# A nanobody against a fly salivary peptide, substitution by substitution

Let us begin with an aspartate. It sat on a strand in the middle of the binding site, between a glycine-rich loop and a pair of tyrosines, and it belonged to our target, a salivary secreted peptide from flies of the group Schizophora. Every structure and outcome here was computed, and none was measured.

The target sequence: MYLCSVVLLLLSTTYSINGLSGSGGEGNDYTYGSKATTDTLIARETITKSKMMLQTVTKTYTLTQAGTAKTITYIQITDLKRMRGASAEITSGGVGSTTVTIKFTSARGAGIKSQVEIWGST

The starting nanobody: QLQLVESGGGLVQAGGSMRLSCAASGFISAASYGWHRQAPGKQRELVAKIAGVVIVEDDSVKGRFTISRDNTKNTVYLQMNSLKVEDTAVYYCAATLGIGGRSRTYWGQGTQVTVSS

This is the structural model for those sequences.
Amino acid sequence: MYLCSVVLLLLSTTYSINGLSGSGGEGNDYTYGSKATTDTLIARETITKSKMMLQTVTKTYTLTQAGTAKTITYIQITDLKRMRGASAEITSGGVGSTTVTIKFTSARGAGIKSQVEIWGST
Amino acid sequence: QLQLVESGGGLVQAGGSMRLSCAASGFISAASYGWHRQAPGKQRELVAKIAGVVIVEDDSVKGRFTISRDNTKNTVYLQMNSLKVEDTAVYYCAATLGIGGRSRTYWGQGTQVTVSS
């Protein structure tokens, strides 16, 4: 149920023992779906936006496909910044669709530099 | 459970080479794997990251360090060549797991790399 799901997420057991990993906080890389060997590249784009002092900045990316649109099977979003990278979320479409819209949100006082890689099949 | 175990660090002469290994268990579908380093008095910073087929490298190590991944062993490597004294740092393996629009990075304990002149 909704509350049980929230409790499970808050009680995450992602911890390490004896030289093992611990939760280090929010990351900025995302993967959706799976890429098959027969899939083809739909798009590979670098999303950038300059920082603003003491503020977050946002940028929206929407996939546009020429010709006969392929069905998206795999999306990789990779933060290209050395530190203080932007988060990303899919706001519409994605795997299983022919379109996707991704909203990037920077850290306060930082910019956006992320790569979107989208693969699909006919 | 989720584990990142680094190995391969130690003392090396400037101009030498060293290979770091990171055994990453429980991270079957990670969005990325990487190596970060923290020198004394500095913030932890990205050295190299591999995400799918994408490799991201800091300019300071480009051409000298190579990140690679062995998916059959779920192990990430950092081959460090032409080492300089300024490469001295604690090196941390990282794995980033993306779930439902949330992304979380997990860290190993770190391994010391010391480059002597």

Residues are numbered sequentially along each chain, with no antibody numbering scheme.

That aspartate was Asp29. At the start, it formed a hydrogen bond with the binder's Ser32 in CDR1 and a salt bridge with the binder's Lys49 in CDR2. CDR3 ran along the target's loop from Gly22 to Asn28, while CDR2 and the framework covered the target's Thr78, Leu80 and Arg82. Each variant was built on the best design so far, the current lead, and compared with it.

## Val53 to Lys and Arg104 to Tyr

By the model's reckoning, the variant with Val53 to Lys in CDR2 and Arg104 to Tyr in CDR3 was about as good a binder as the starting design. The old side chains only grazed the target, and neither replacement found a lasting contact. The pose shifted, and the binder's Leu46 and Lys49 lost their packing against target Arg82 and Asp29, respectively. The start remained the current lead.

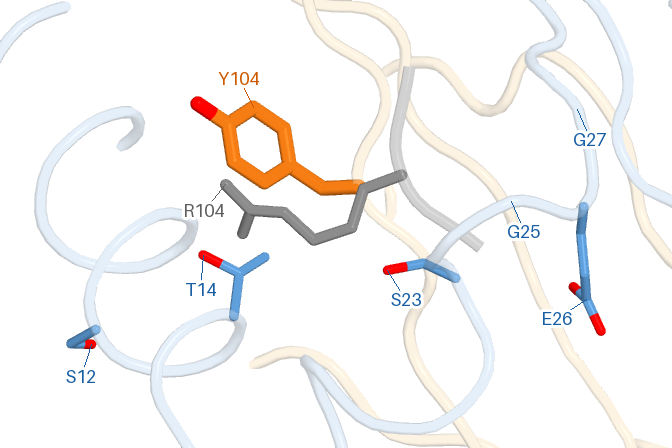
Arg104 to Tyr, with the old side chain gray, the new one orange, and target residues including Ser23, Gly25, Glu26 and Gly27 blue. Throughout, dashed lines are the polar contacts of just the one model drawn; a bond that most other predictions lack is treated as absent in the text.

## Val54 to His and Ser103 to Gln

The predicted effect of Val54 to His with Ser103 to Gln on binding was negative. Val54, in CDR2, had rested on target Thr78, while Ser103, in CDR3, had hydrogen-bonded to the target backbone from Gly27 to Asp29. The variant could not be placed reliably, and neither substitution could be blamed alone. Both were dropped.

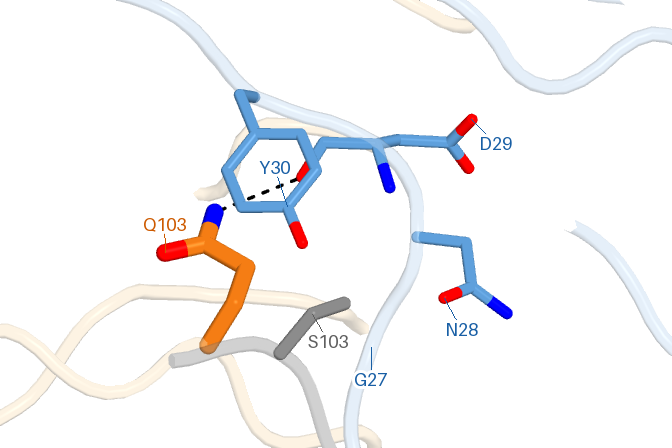
Ser103 to Gln beside target Gly27, Asn28, Asp29 and Tyr30.

## Val54 to Ser and Thr105 to Arg

Under Val54 to Ser and Thr105 to Arg, modelled binding to the target was far better. Ser54 left target Thr78 and only brushed Gln115 and Glu117. In CDR3, Arg105 kept the threonine's backbone hydrogen bonds to target Gly24 and Gly25.

Elsewhere in the binder, Leu46 gained a backbone hydrogen bond with target Arg82, Asp58 stopped packing against that arginine, and Thr96 met target Gly27. The benefit may have come from this wider settling, though we cannot credit either substitution separately. Both were carried forward.

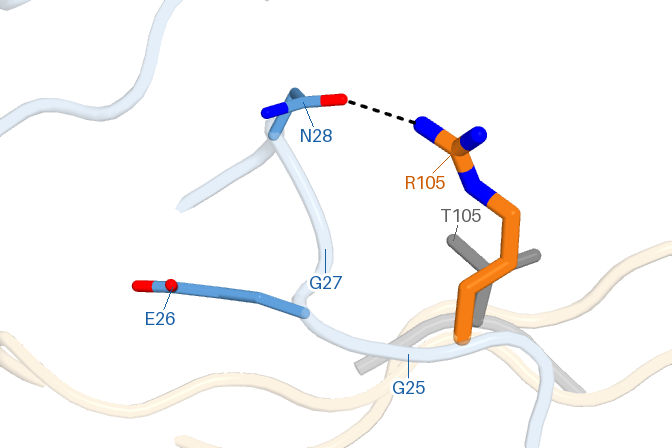
Thr105 to Arg alongside target Gly25, Glu26, Gly27 and Asn28.

## Ser32 to Arg

Once Ser32 to Arg was introduced, the computed interaction with the target weakened sharply. The small CDR1 serine had nestled against target Asp29 and hydrogen-bonded to it. You might expect arginine to suit an aspartate, but no dependable pose emerged, perhaps because the long side chain had no room. Serine stayed.

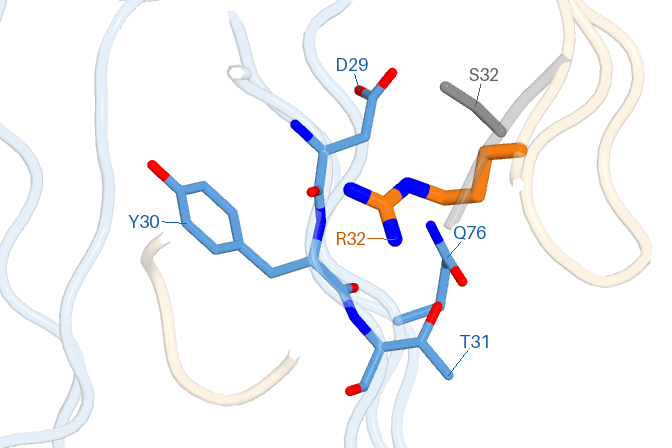
Ser32 to Arg, laid onto the earlier design's pose, with target Asp29, Tyr30, Thr31 and Gln76.

## Ala51 to Asn

With Ala51 to Asn, predicted binding deteriorated greatly relative to the current lead. This CDR2 alanine had simply leaned on target Thr78. Asparagine kept that contact and made hydrogen bonds with target Gln76, Ile77 and Thr78, and the binder's Ser54 also bonded to Gln76. Meanwhile, the binder's Ala31 lost its packing against target Asp29.

The contacts did not readily explain so large a loss. Possibly the new bonds failed to repay the cost of stripping water from an amide. Alanine was retained.

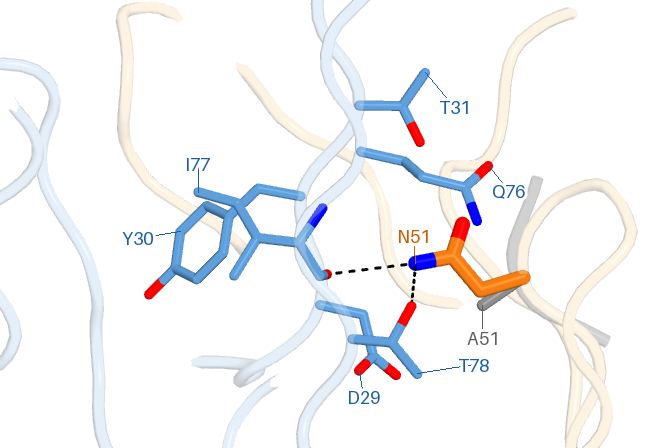
Ala51 to Asn among target Asp29 to Thr31 and Gln76 to Thr78.

## Arg105 to Ile

By the model's reckoning, the Arg105 to Ile variant was a stronger binder than the current lead. The backbone hydrogen bonds to target Gly24 and Gly25 survived, and isoleucine added packing against Gly24, although the binder's Thr96 let go of target Gly27. Glycine leaves the main chain exposed, which may have given a compact hydrophobic side chain somewhere to lie. Ile105 was carried forward.

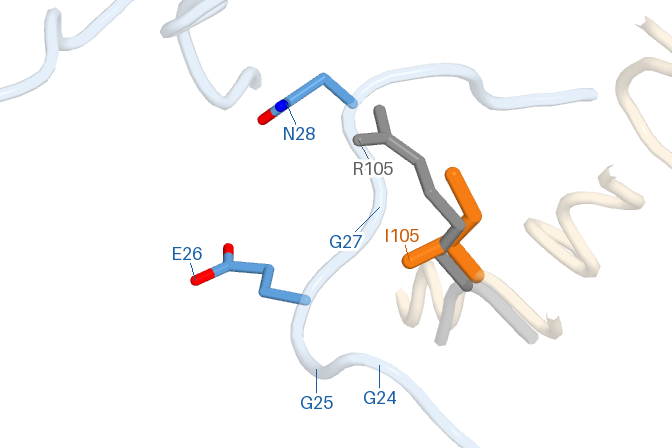
Arg105 to Ile beside the target loop from Gly24 to Asn28.

## Gly98 to Asn

The computed effect of Gly98 to Asn on binding was positive. This CDR3 glycine had offered only a backbone hydrogen bond to target Thr31. Asparagine bonded to the backbone of target Asp29 and Thr31 and lay against Tyr30.

Further along the binder, Tyr106 gained contact with target Gly24, while Arg104 and Ile105 lost hydrogen bonds to target Ser23 and Gly24, respectively. Having a side chain on the strand apparently outweighed those losses, and this variant became the current lead.

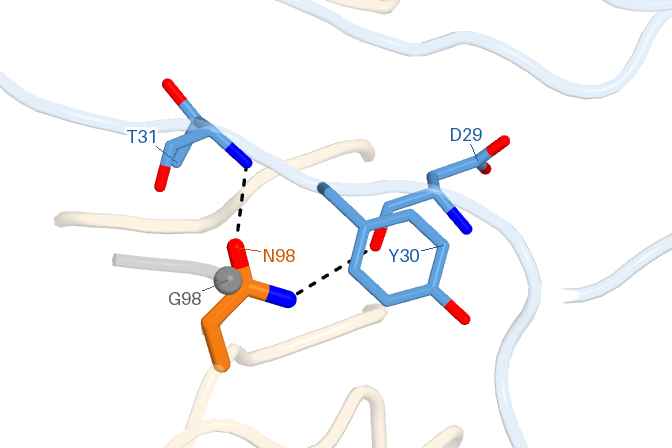
Gly98 to Asn with target Asp29, Tyr30 and Thr31.

## Asn98 to Met

Under Asn98 to Met, predicted binding to the target was better. Methionine gave up the asparagine's hydrogen bonds and stretched across target Tyr30, Thr31 and Tyr32. The binder's Ser103 also lost hydrogen bonds to target Gly27 and Asn28, though its main chain still paired with Gly27.

Methionine's flexible, sulfur-containing side chain suits aromatic rings. From glycine to asparagine to methionine, then, the likely theme was growing coverage of this tyrosine patch. Met98 joined the current lead.

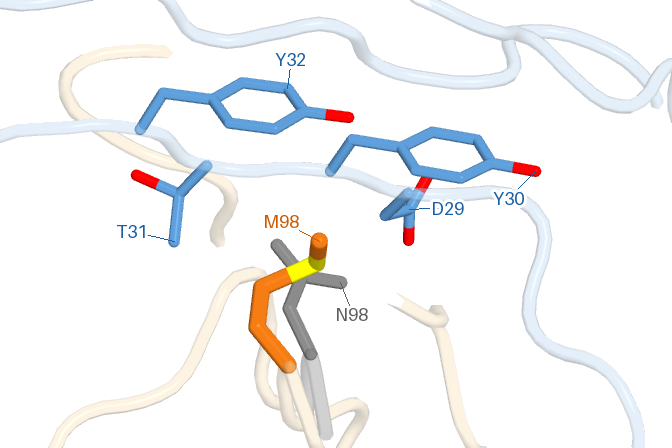
Asn98 to Met with target Asp29, Tyr30, Thr31 and Tyr32.

## Ser103 to Thr

Once Ser103 to Thr was introduced, the modelled interaction weakened. Threonine preserved the serine's contacts with target Gly27, Asp29 and Tyr30, and even added a hydrogen bond to Gly27. However, the binder's Ile105 no longer rested on that glycine. The extra methyl group may have disturbed a close fit between the two loops, and it was not kept.

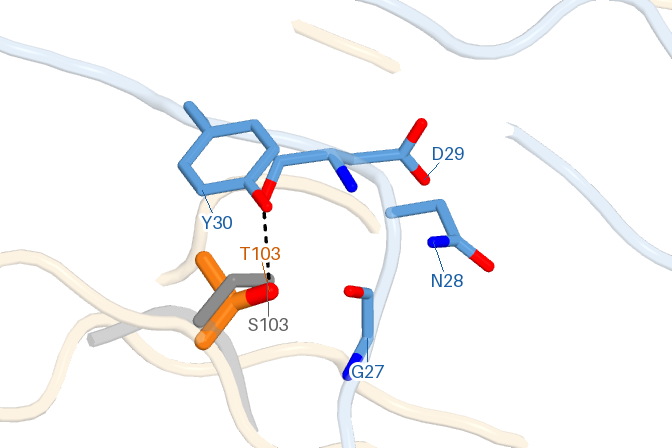
Ser103 to Thr next to target Gly27, Asn28, Asp29 and Tyr30.

## Ser103 to Asp

For Ser103 to Asp, computed binding deteriorated severely relative to the current lead. The binder took up a different pose, in which the aspartate formed a salt bridge with target Arg44 in place of all the serine's contacts. A carboxylate was probably unwelcome beside backbone carbonyls and the negative charge of target Asp29. The current lead stood.

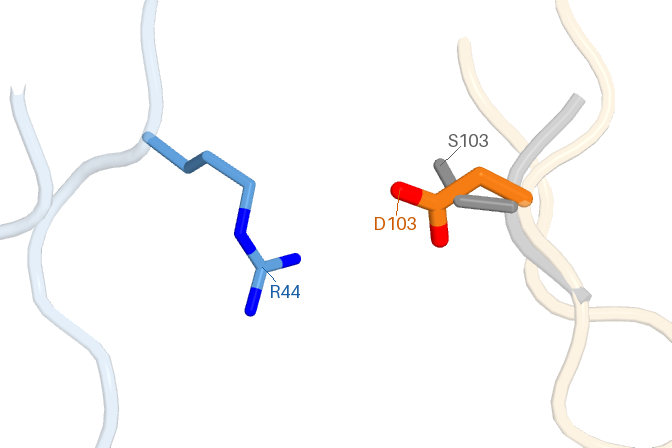
Ser103 to Asp with target Arg44, the old binder laid onto the new pose.

## Ser103 to Ile and Ile105 to Asn

By the model's reckoning, the variant combining Ser103 to Ile and Ile105 to Asn was a much weaker binder than the current lead. In a shifted pose, Ile103 touched target Asn28 and Tyr30, and Asn105 touched target Glu26. Their backbone hydrogen bonds to target Gly27 and Gly25 were gone, and the binder's Asp58 and Arg104 lost packing too. CDR3 seemed to have slipped out of register, though either substitution could have been responsible. Neither was kept.

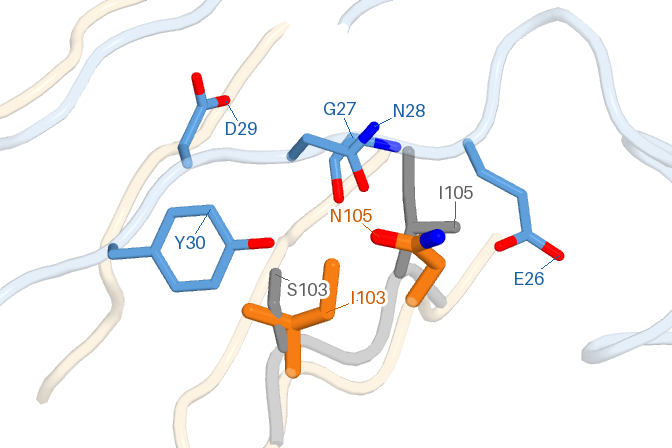
Ser103 to Ile and Ile105 to Asn with target Glu26 to Tyr30, the old binder laid onto the new pose.

## Ala51 to Tyr and Ser103 to Arg

The predicted effect of Ala51 to Tyr with Ser103 to Arg on binding was strongly negative. Alanine had fitted against target Thr78, and serine against target Gly27 and Tyr30. With large side chains at both places, the model found no trustworthy arrangement of the complex. Crowding was a plausible cause, but there were no contacts to confirm it. The pair was discarded.

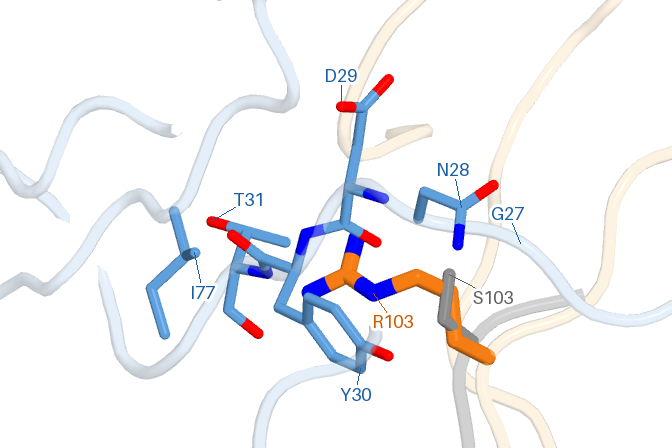
Ser103 to Arg, laid onto the earlier design's pose, with target Gly27 to Thr31 and Ile77.

## Thr96 to Leu

Under Thr96 to Leu, binding to the target was expected to be worse. This CDR3 threonine had sat against target Asp29. Leucine held that contact and also reached target Gly27, but the binder's Arg104 and Ile105 came away from target Gly25 and Gly27, respectively. It may have gained its contact at its neighbours' expense, and it was set aside.

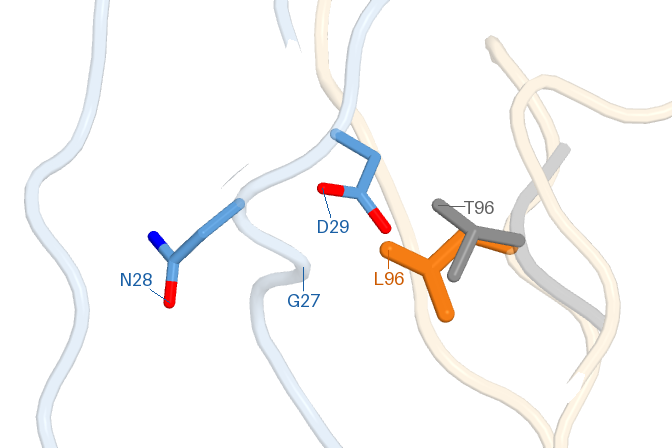
Thr96 to Leu near target Gly27, Asn28 and Asp29.

## Ser103 to Tyr

Once Ser103 to Tyr was introduced, the predicted interaction weakened. Tyrosine kept the backbone pairing with target Gly27 and the contact with Tyr30, but hydrogen-bonded to target Thr31 instead of Asp29. The binder's Thr96 and Trp107 gained contacts, while its Met98 lost target Tyr30 and Thr31. The ring appeared to compete with methionine for the same surface. Serine remained.

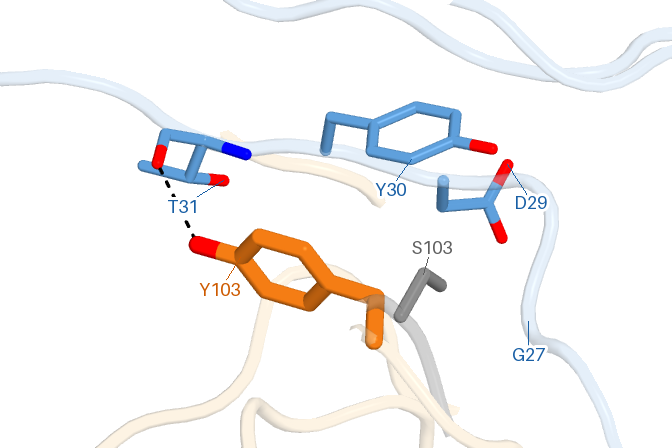
Ser103 to Tyr with target Gly27, Asp29, Tyr30 and Thr31, the old binder laid onto the new pose.

## Thr96 to Pro

With Thr96 to Pro, modelled binding deteriorated relative to the current lead. Proline touched target Asp29 just as threonine had, so the contacts offered no explanation. Both leucine and proline removed a hydroxyl and a beta-branched shape that favors extended backbone, and either feature might have mattered. Threonine stayed.

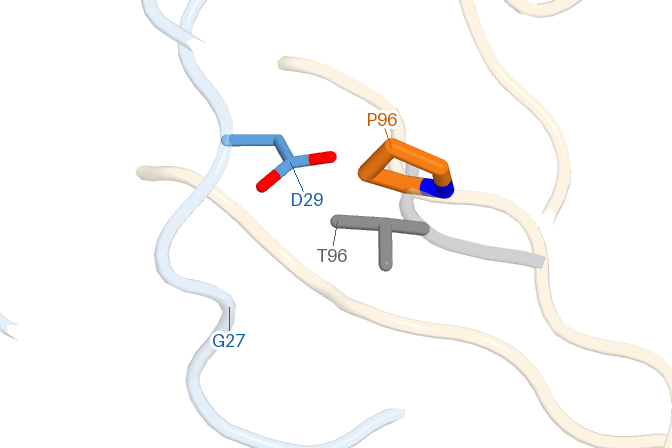
Thr96 to Pro near target Gly27 and Asp29.

## Tyr106 to Phe

By the model's reckoning, the Tyr106 to Phe variant bound about as well as the current lead. The CDR3 ring still lay on target Gly24 and now met Ser23, while the binder's Arg104 gained hydrogen bonds to the backbone of both. The hydroxyl seemed dispensable, but the current lead kept its tyrosine.

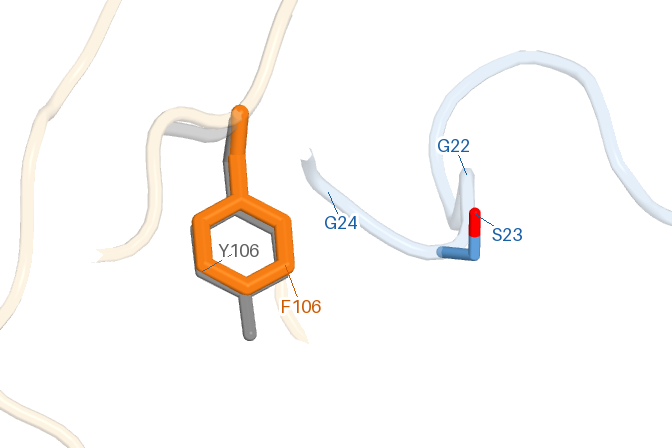
Tyr106 to Phe beside target Gly22, Ser23 and Gly24.

## Val56 to Asp

The computed effect of Val56 to Asp on binding was strongly negative. This CDR2 valine had made a hydrophobic contact with target Leu80, and with aspartate there the binder had no convincing placement. Pressing a charge against leucine would probably cost hydration and offer little in return. Valine was retained.

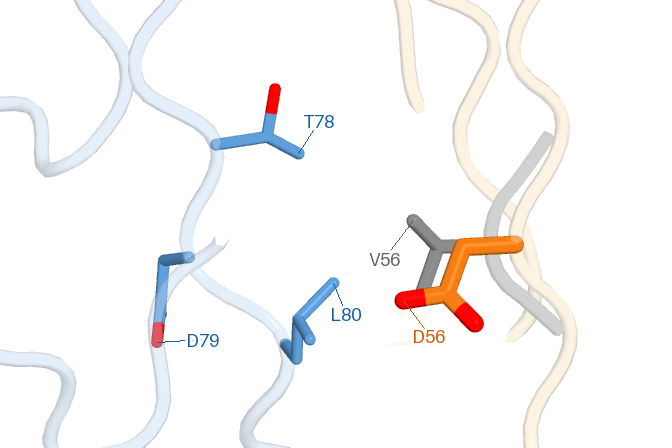
Val56 to Asp, laid onto the earlier design's pose, with target Thr78, Asp79 and Leu80.

## Arg102 to Lys

Under Arg102 to Lys, predicted binding was essentially unaffected. The CDR3 arginine had only skimmed target Glu26, and lysine made no consistent contact. The binder's Arg104 and Trp107 picked up hydrogen bonds to target Gly24 and Ser21, respectively, without evident benefit. This looked like a conservative exchange at the edge of the site, and the current lead stood.

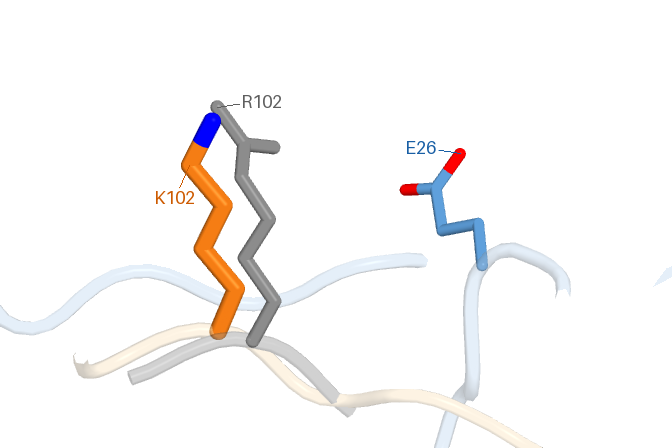
Arg102 to Lys with target Glu26.

## The overall lead and the target's preferences

The best design of the series carried Val54 to Ser, Gly98 to Met and Thr105 to Ile. It was predicted to bind far better than the start, and its interface was modelled with confidence.

Its sequence: QLQLVESGGGLVQAGGSMRLSCAASGFISAASYGWHRQAPGKQRELVAKIAGVSIVEDDSVKGRFTISRDNTKNTVYLQMNSLKVEDTAVYYCAATLMIGGRSRIYWGQGTQVTVSS

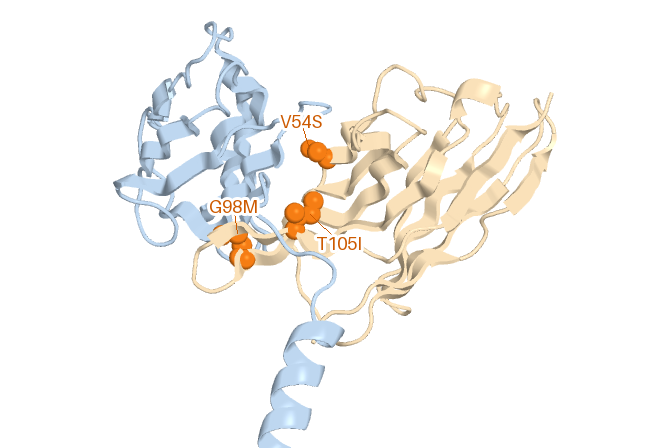
The whole final complex, with the target pale blue, the binder pale orange and the side chains that differ from the start as orange spheres.

So what did this target want? Let us return to its Asp29. The predictions favored surrounding it with the binder's small Ala31, Ser32 and Thr96, with Lys49 supplying the salt bridge. Next door, the target's Tyr30 to Tyr32 patch was best served by a flexible hydrophobic side chain, methionine, at binder position 98.

Along the target's glycine-rich loop, the predictions favored backbone pairing through the binder's Ser103, Ile105 and Trp107. Serine outranked every replacement tried at 103, and isoleucine outranked arginine at 105. Across the site, the favored design set a small Ala51 against target Thr78 and a nonpolar Val56 against target Leu80. Its Ser54 hydrogen-bonded to target Gln115, and its Glu45, Leu46 and Asp58 gathered around target Arg82.

Binder positions 53, 102, 104 and 106 tolerated the substitutions tried. The predictions argued against added bulk at 32, 51 or 103, a negative charge at 56 or 103, and leucine or proline at 96. Above all, they favored small residues where the two chains ran close together, and hydrophobic ones where the target offered a surface to cover.